The target was methylmalonyl-CoA mutase, a vitamin B12-dependent enzyme, though the sequence used may cover just one domain. The site combined helices, loops and a little strand, with acidic side chains lying close to several arginines and leucines.

Target sequence: MEQVHTESPREDAARQPRRQGAGHGTADRRRAIRVLVAKPGMDRHDRGAKVIARAYRDAGMEVIYTGLHQSPAQIARAALEEDVDVVALSILSGAHNTVIPRVCKELRDLGLEDVVVLVGGVIPAEDVPGLLAAGVSRVFGPGSNTDDIVAYTREQVRLRRGDLV

The starting binder was a 120-residue nanobody: QLQLVESGGGLVQPGGSLRLSCAASGFIFRNARMAWVRQPHGKGLEYIAQIRRSSSRIYYSDSVKGRFTISRDNAKNTLYLQMNSLKPEDTAMYYCAKSGFNGNNLFPYKGQGTQVTVSS

Modelled complex:
């Protein structure tokens, strides 16, 4: 239970409560987009994962960061237990053709067929079609604009929610 | 052989109530995102309620919020829709729906539907 914010400076003066702050309560925490950010395999480079996690948080999303060295099964289990909308995988080239399809398979095996799977990292262009076929919604290369990643994520979740509130 | 079988529709007067049920099989129901969708005669589909595996994450359209309650019984693999304060505008075929992994979707798996008619 986290109150994301009642915007505005807090004032002790005899100022009436802001009406904008009261109307701000239309955002229901149950509607927040929940993103699992994970680094599968033995990859120790976490800068990209931290950058995208911060961008998601700045956009008002709830971020669950599993840390380093998570197996595909551990990632899928966390996605189930945290009831996430999105699994965002940060990975360097070399293990993506094995590890990422395994994450997608583990998600399917748990019945999480509607979770958005995104991949960020240095992924050779010739490998991207295989990842998409395995269940990845989109691959973002190095230097991708985080605003574009956030916008894509919002649209994909919106589609799965059918515009319900 | 995924199956969704809706029941509980019928004719009811304005202001009345109905409870729809959906028996589900062929998938891991307790992990699935489920929804109710309706289609008034001659109109498009309207997604009216959605429930995640955690019943604390429930969403409604503005047209039904406060009058309808979606719920699930994971032990019985059954989805429910309690409809109160029914209006003639609620007349429609009601479908139980399951989310899917196909990229564009709303809820690609639906049952045969159950008719709800609200008429004086």
């Amino acid at each position: 239970m986290e109150q994301v914010h009642t915007e505005s400076p807090r004032e002790d003066a005899a100022r009436q409560p802001r009406r904008q702050g009261a109307g701000h309560g239309t955002a229901d925490r149950r509607r927040a987009i929940r993103v699992l950010v994970a680094k599968p395999g033995m990859d120790r480079h976490d800068r990209g994962a931290k950058v995208i996690a911060r961008a998601y948080r700045d956009a008002g999303m709830e971020v669950i960061y599993t840390g380093l060295h998570q197996s595909p099964a551990q990632i899928a289990r966390a996605a189930l237990e945290e009831d996430v909308d999105v699994v965002a995988l940060s990975i360097l080239s070399g293990a993506h053709n094995t590890v990422i399809p395994r994450v997608c398979k583990e998600l399917r095996d748990l019945g999480l067929e509607d979770v958005v799977v995104l991949v960020g990292g240095v992924i050779p262009a010739e490998d991207v079609p295989g990842l998409l076929a395995a269940g990845v919604s989109r691959v973002f290369g190095p230097g991708s604009n985080t605003d574009d990643i956030v916008a894509y994520t919002r649209e994909q979740v919106r589609l799965r929610r059918g515009d319900l509130v | 052989q995924l199956q969704l079988v809706e029941s509980g529709g019928g004719l009811v007067q304005p202001g009345g109530s109905l409870r729809l049920s959906c028996a589900a099989s062929g998938f891991i129901f307790r992990n699935a995102r489920m929804a109710w969708v309706r289609q008034p005669h001659g109109k498009g589909l309207e997604y009216i309620a959605q429930i995640r595996r955690s019943s604390s994450r429930i969403y409604y359209s503005d047209s039904v919020k406060g009058r309808f309650t979606i719920s699930r019984d994971n032990a019985k693999n059954t989805l429910y829709l309690q409809m109160n304060s029914l209006k003639p505008e609620d007349t429609a075929m009601y479908y139980c729906a399951k989310s899917g992994f196909n990229g564009n979707n709303l809820f690609p798996y639906k049952g045969q539907g159950t008719q709800v008619t609200v008429s004086s």

Nothing was measured in a lab: structures and outcomes alike came from computer prediction. Numbering runs sequentially along each chain, not by an antibody scheme, and residues belong to the binder unless marked as the target's.

In the starting model, R52 and R57 formed salt bridges with target D83 and D85, R33 with target D114, and K98 with target E113. A script chose the swaps, and each round applied them to the current lead, the best design so far.

## Round 1: G103->T

The prediction placed G103->T below the starting design. Glycine had only grazed target R160, and threonine found no steady partner, while Q50 lost its hydrogen bond to the backbone of target R160. A branched side chain may have restricted a loop shape that glycine allowed.

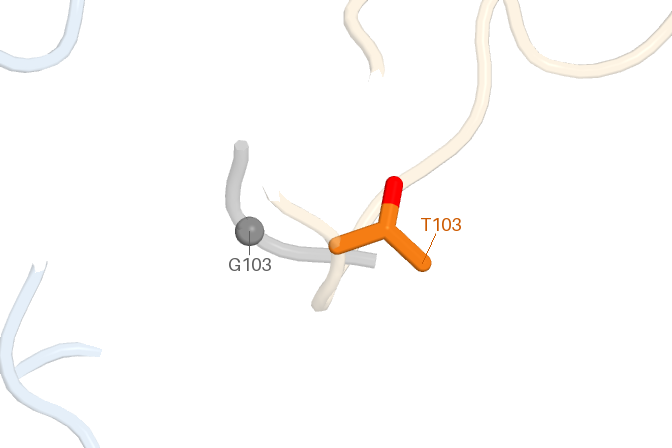
G103->T with the old side chain in gray and the new in orange; target residues, blue in close-ups, are too distant to appear here. Each close-up shows one of several predicted models, with close polar atoms joined by dashes; the text counts only contacts that most of the models share.

## Round 2: R57->M

For R57->M, the predicted consequence for complex formation was a large loss. Arginine had paired with target D83 and D85, hydrogen-bonded to the backbone of target A32 and D83, and rested against target R34. The variant could not be placed reliably, probably because methionine offers length without arginine's charge or hydrogen-bond donors.

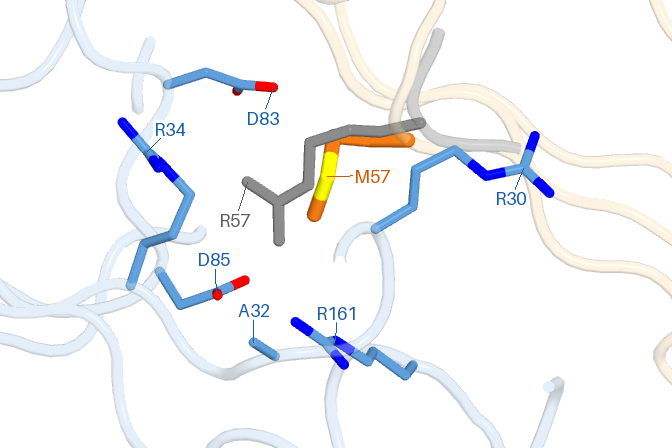
R57->M overlaid on the earlier pose, with target A32, R34, D83 and D85.

## Round 3: N31->W + Y59->W

Carrying N31->W + Y59->W, the binder was expected to bind far more weakly than the current lead. N31 had touched target L80 and hydrogen-bonded to the backbone of target L110. Y59 had bonded to the backbone of target R30 while lying against target R31, R161, L164 and V165. No dependable complex emerged, and either bulky tryptophan could have been responsible.

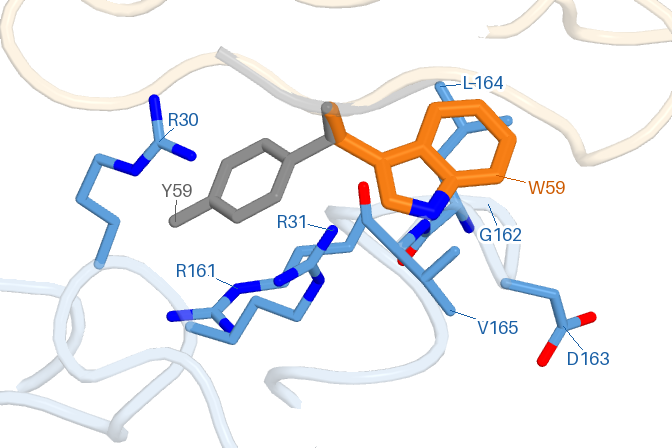
Y59->W overlaid on the earlier pose, with target R30, R31, R161 and L164.

## Round 4: L106->G

L106->G was worth a look, because it sharply impaired predicted binding. Leucine had only brushed target L159 and G162, so its contacts hardly explain why the variant had no convincing position on the target. Glycine may have left the loop too flexible.

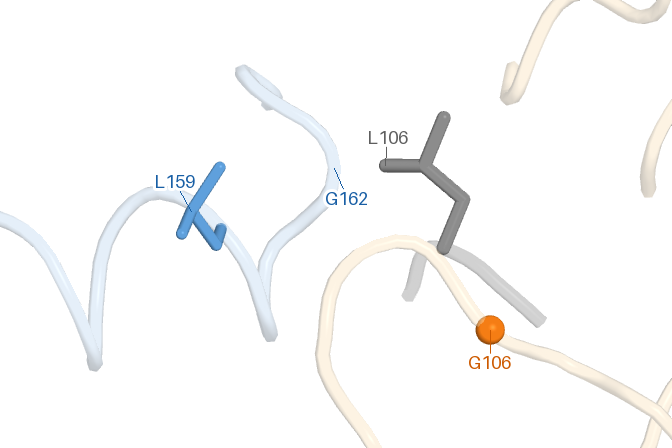
L106->G beside target L159 and G162.

## Round 5: Q50->W

Modelling put Q50->W far below the current lead. Glutamine had hydrogen-bonded to the backbone of target R160, and with tryptophan the binding arrangement became uncertain. A large, rigid ring plausibly did not fit where a slender amide had reached the target.

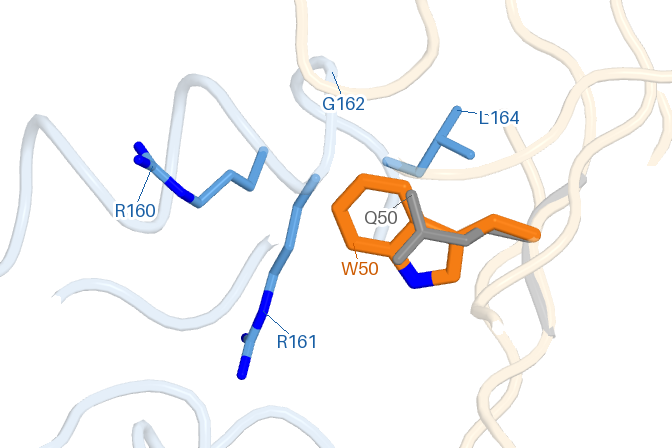
Q50->W overlaid on the earlier pose, with target R160, R161, G162 and L164.

## Round 6: L106->P

The computed effect of L106->P on complex formation was a gain. Where leucine had skimmed the surface, proline settled against target R160 and G162. The binder shifted, giving up the Q50 hydrogen bond to target R160 and the contacts of Y59 and Y60 with target V165. Proline's compact ring may have let the loop sit closer. This variant became the current lead.

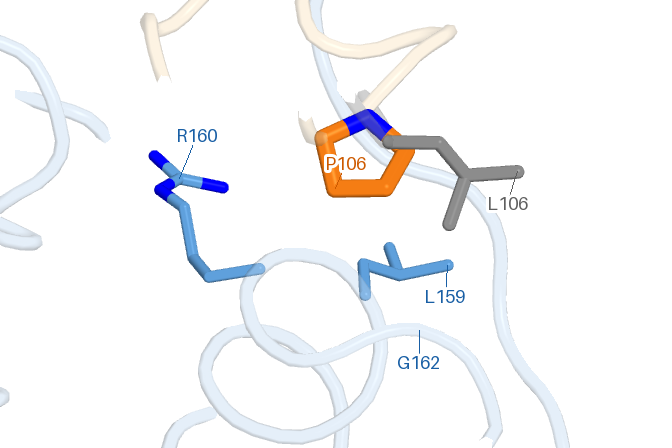
L106->P beside target L159, R160 and G162.

## Round 7: R33->A + P106->A

With R33->A + P106->A, the modelled interaction was stronger than the current lead's. A33 kept only a faint contact with target D114, losing arginine's salt bridge, and A106 still leaned on target R160 but no longer on target G162.

The binder shifted again. R52 gained a salt bridge to target D114 and moved away from the like charge of target R161, while R53 traded packing against target L80 for a salt bridge to target D83. S99 lost its hydrogen bond to target D114. Removing one arginine may have let its neighbors pair better, though neither swap was tested alone. Both were carried forward.

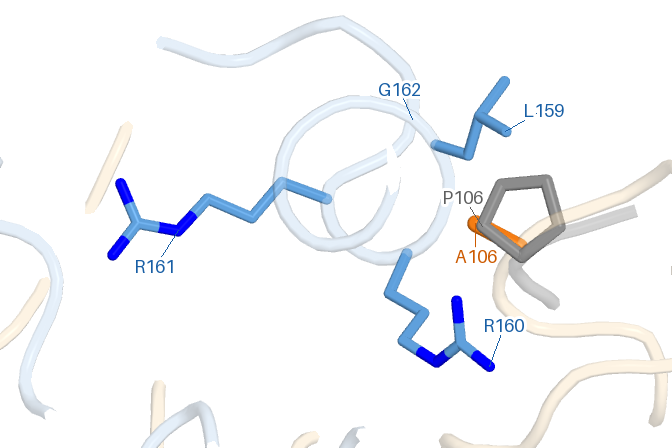
P106->A beside target L159, R160, R161 and G162.

## Round 8: F101->Y + A106->W

F101->Y + A106->W deserved attention for greatly weakening predicted binding. In the current lead, F101 lay against target L159 and R160, whereas Y101 merely grazed target E113. W106 covered target L159 and R160 and added a backbone hydrogen bond, but Y47 lost its packing against target L164. Tryptophan may have displaced the ring at 101, although the two effects could not be separated.

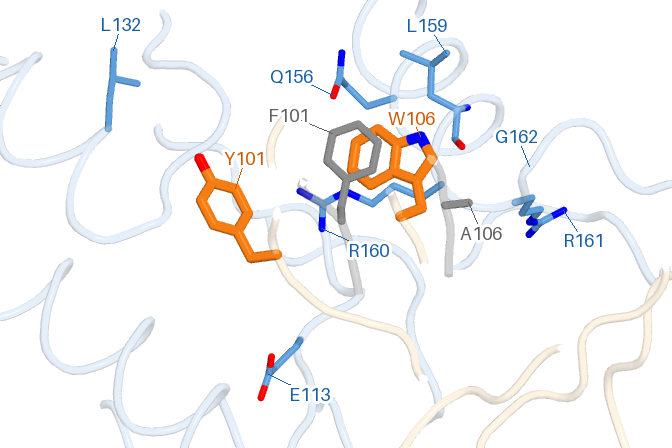
F101->Y + A106->W with target E113, L159 and R160.

## Round 9: G103->T

Tried on the updated lead, G103->T again ranked lower in the prediction. Glycine had no steady contact, and threonine just reached target R160. A33 and F101 gained packing, but S54 lost its contact with target D83, and R57 its hydrogen bond to the backbone of target A32. Losses in both backgrounds suggested that glycine served the loop's shape.

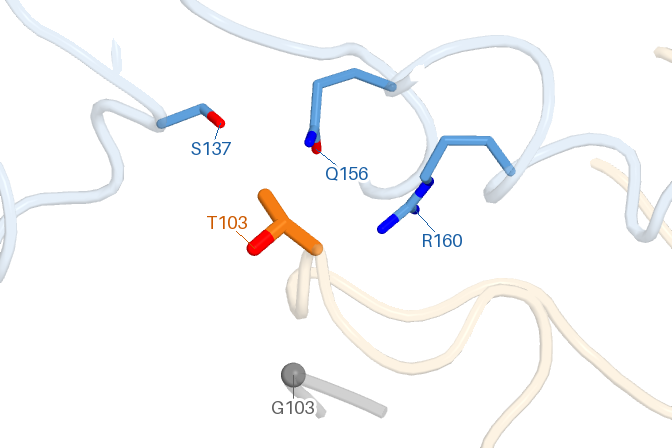
G103->T with target S137, Q156 and R160.

## Round 10: N31->I + A106->W

For N31->I + A106->W, the expected result was a steep loss in complex formation. The model found no trustworthy placement. Isoleucine's side chain cannot hydrogen-bond to the backbone of target L110 as N31 had, and tryptophan may have crowded the spot where A106 met target R160. Either could have contributed.

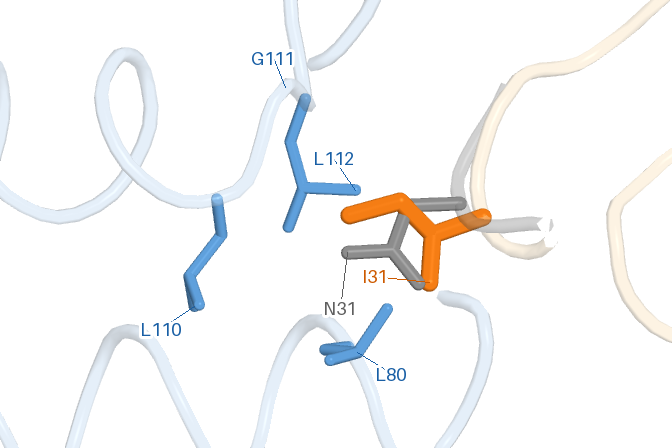
N31->I overlaid on the earlier pose, with target L80, L110, G111 and L112.

## Round 11: R53->S + K98->E

Bearing R53->S + K98->E, the binder had a much weaker predicted interaction than the current lead. R53 had bridged target D83 and D114, and K98 had paired with target E113. The variant's position was unresolved, but the chemistry suggested two problems: serine removed a positive charge, and glutamate put a negative one opposite an acid.

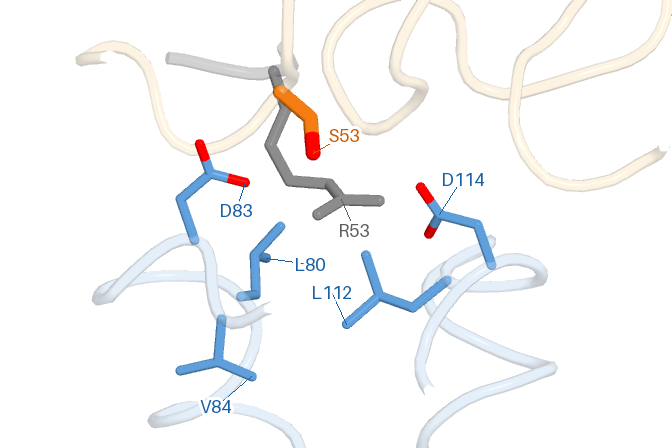
R53->S overlaid on the earlier pose, with target D83, L112 and D114.

## Round 12: R57->K + Y59->D

R57->K + Y59->D was instructive, because it severely reduced computed binding. In a shifted pose, lysine kept the salt bridge to target D83 but lost the one to target D85, along with arginine's backbone hydrogen bonds. D59 scarcely reached target D28 and R161, where tyrosine had nestled among target R30, R31, R161 and L164. Keeping the charge at 57 was not enough in this pair.

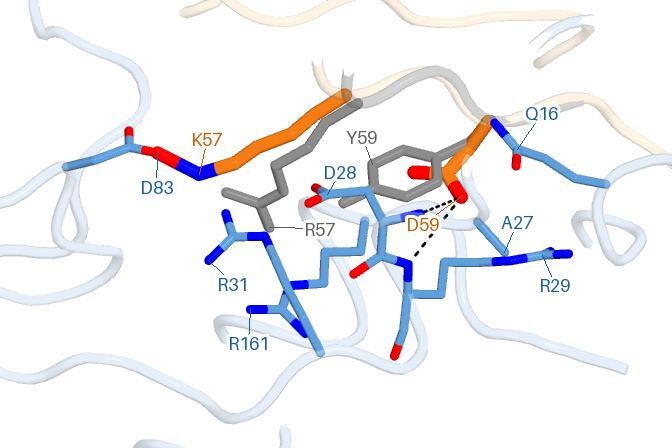
R57->K + Y59->D with target D28, R31, D83 and R161.

## Round 13: G100->H + F107->Q

The calculation ranked G100->H + F107->Q far beneath the current lead. G100 had lightly touched target E113 and D114, and F107 target R160. Such slight contacts do not explain why no reliable complex was found. Adding bulk at 100 or removing the ring at 107 may have reshaped the loop.

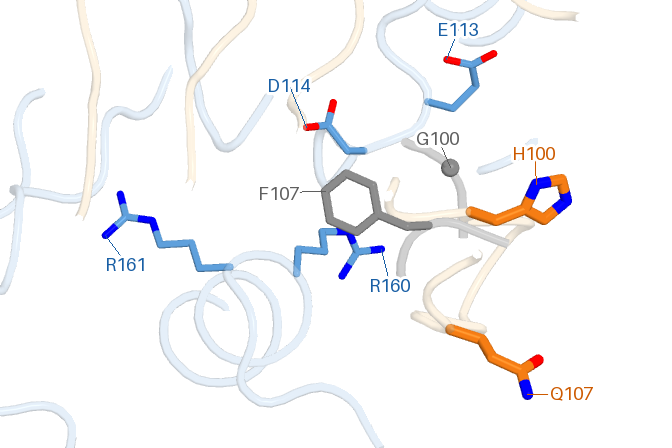
G100->H + F107->Q with target E113, D114, R160 and R161.

## Round 14: A33->L + S99->L

The modelled consequence of A33->L + S99->L was a large loss of binding. S99 had rested against target D114, with A33 just within reach, and the variant had no well-defined pose. Larger, greasy side chains may have crowded that aspartate, which also served as a partner for R52 and R53.

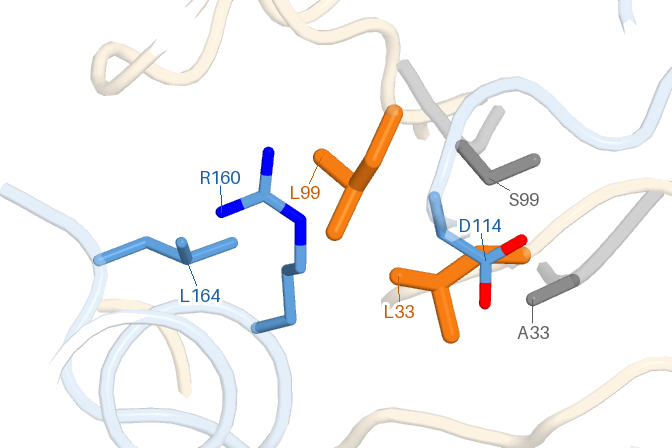
A33->L + S99->L with target D114, R160 and L164.

## Round 15: R53->Y

Carrying R53->Y, the binder was predicted to hold the target far less tightly than the current lead did. Tyrosine preserved the packing against target D83 and L112 and hydrogen-bonded to target D114, but the salt bridges to both aspartates vanished. With the packing retained, this single swap pointed to charge as the important ingredient.

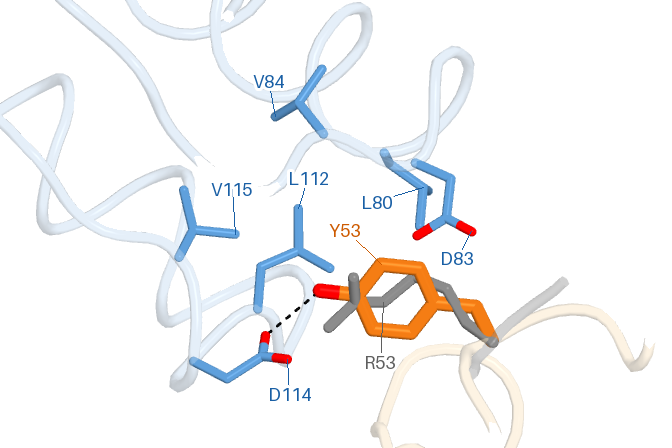
R53->Y with target D83, L112 and D114.

## Round 16: S54->R + R57->Y

S54->R + R57->Y merited a look, as it lowered expected binding. The pose shifted, and position 54 moved from target D83 to target L80. Y57 lay against target D28 and R31, without arginine's salt bridges or backbone hydrogen bonds. Y47 also lost its packing, and Y59 its bond to the backbone of target R30. The new contacts apparently could not compensate.

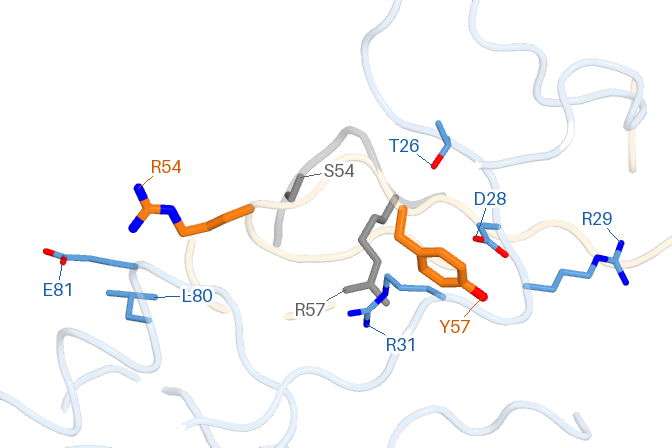
S54->R + R57->Y with target D28, R31 and L80.

## Round 17: R52->N

The prediction set R52->N far below the current lead. Arginine had formed salt bridges with target D83 and D114, and without it the binder could not be positioned with confidence. Short, neutral asparagine was probably unable to span those two acids.

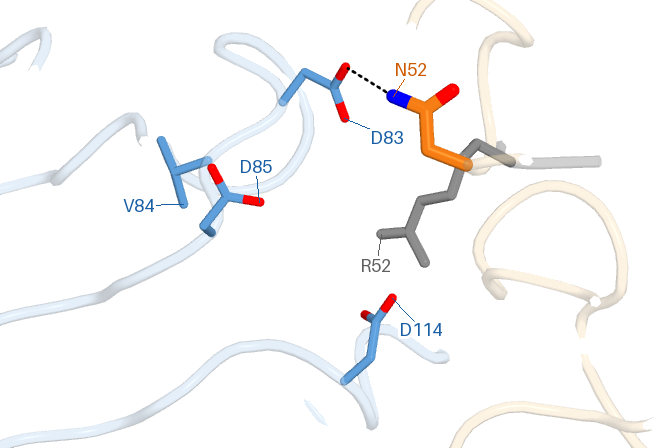
R52->N with target D83, V84, D85 and D114.

## Round 18: N31->Q + R52->N

For N31->Q + R52->N, the computed outcome was a heavy loss in complex formation. Again, no clear pose emerged. Glutamine's extra length might have disturbed the contacts of N31 with target L80 and L110, but R52->N alone had already been very costly, so the effect at 31 remained unknown.

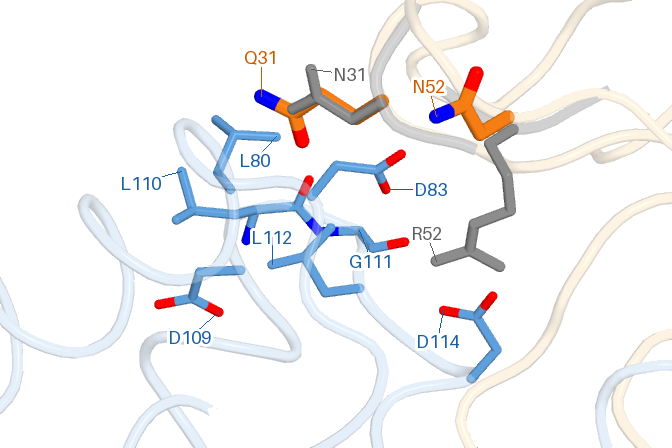
N31->Q + R52->N overlaid on the earlier pose, with target L80, D83, L110 and D114.

## What this target wants

The best design came from round 7 and differed from the start by R33->A + L106->A. It ranked far above the start in predicted binding, with a confidently modelled interface.

Final sequence: QLQLVESGGGLVQPGGSLRLSCAASGFIFRNAAMAWVRQPHGKGLEYIAQIRRSSSRIYYSDSVKGRFTISRDNAKNTLYLQMNSLKPEDTAMYYCAKSGFNGNNAFPYKGQGTQVTVSS

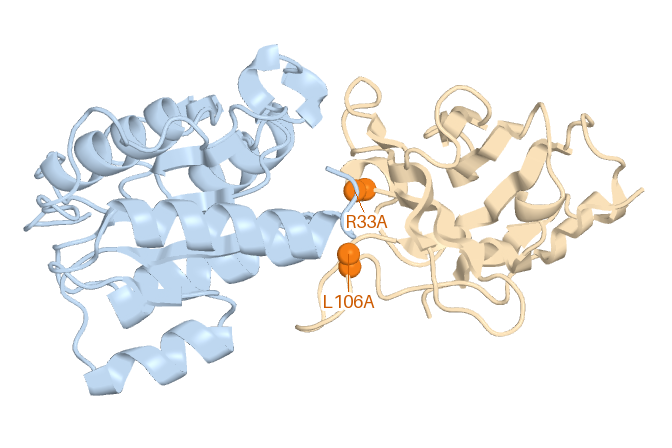
The final complex, with the target in pale blue, the binder in pale orange and the side chains from R33->A + L106->A as orange spheres.

Above all, the predictions favor well-placed positive charge facing the target's acidic loops: R52 and R53 against target D83 and D114, and R57 against target D83 and D85. A neutral replacement at any one of these was very costly. More arginine was not automatically better, since the best design had shed R33.

Around that core, they favor keeping Q50 near the target backbone, N31 by target L80 and L110, Y59 among the target's arginines, and K98 opposite target E113. The last three were changed only in pairs, so their individual importance is less certain.

Elsewhere, the predictions favor compact residues: alanine at 33, glycine at 103, and alanine or proline at 106 against target R160. They argue against glycine at 106, threonine at 103 and tryptophan at 50. More tentatively, the paired swaps warn against tryptophan at 106 and added bulk at 33, 99 and 100, close to target D114.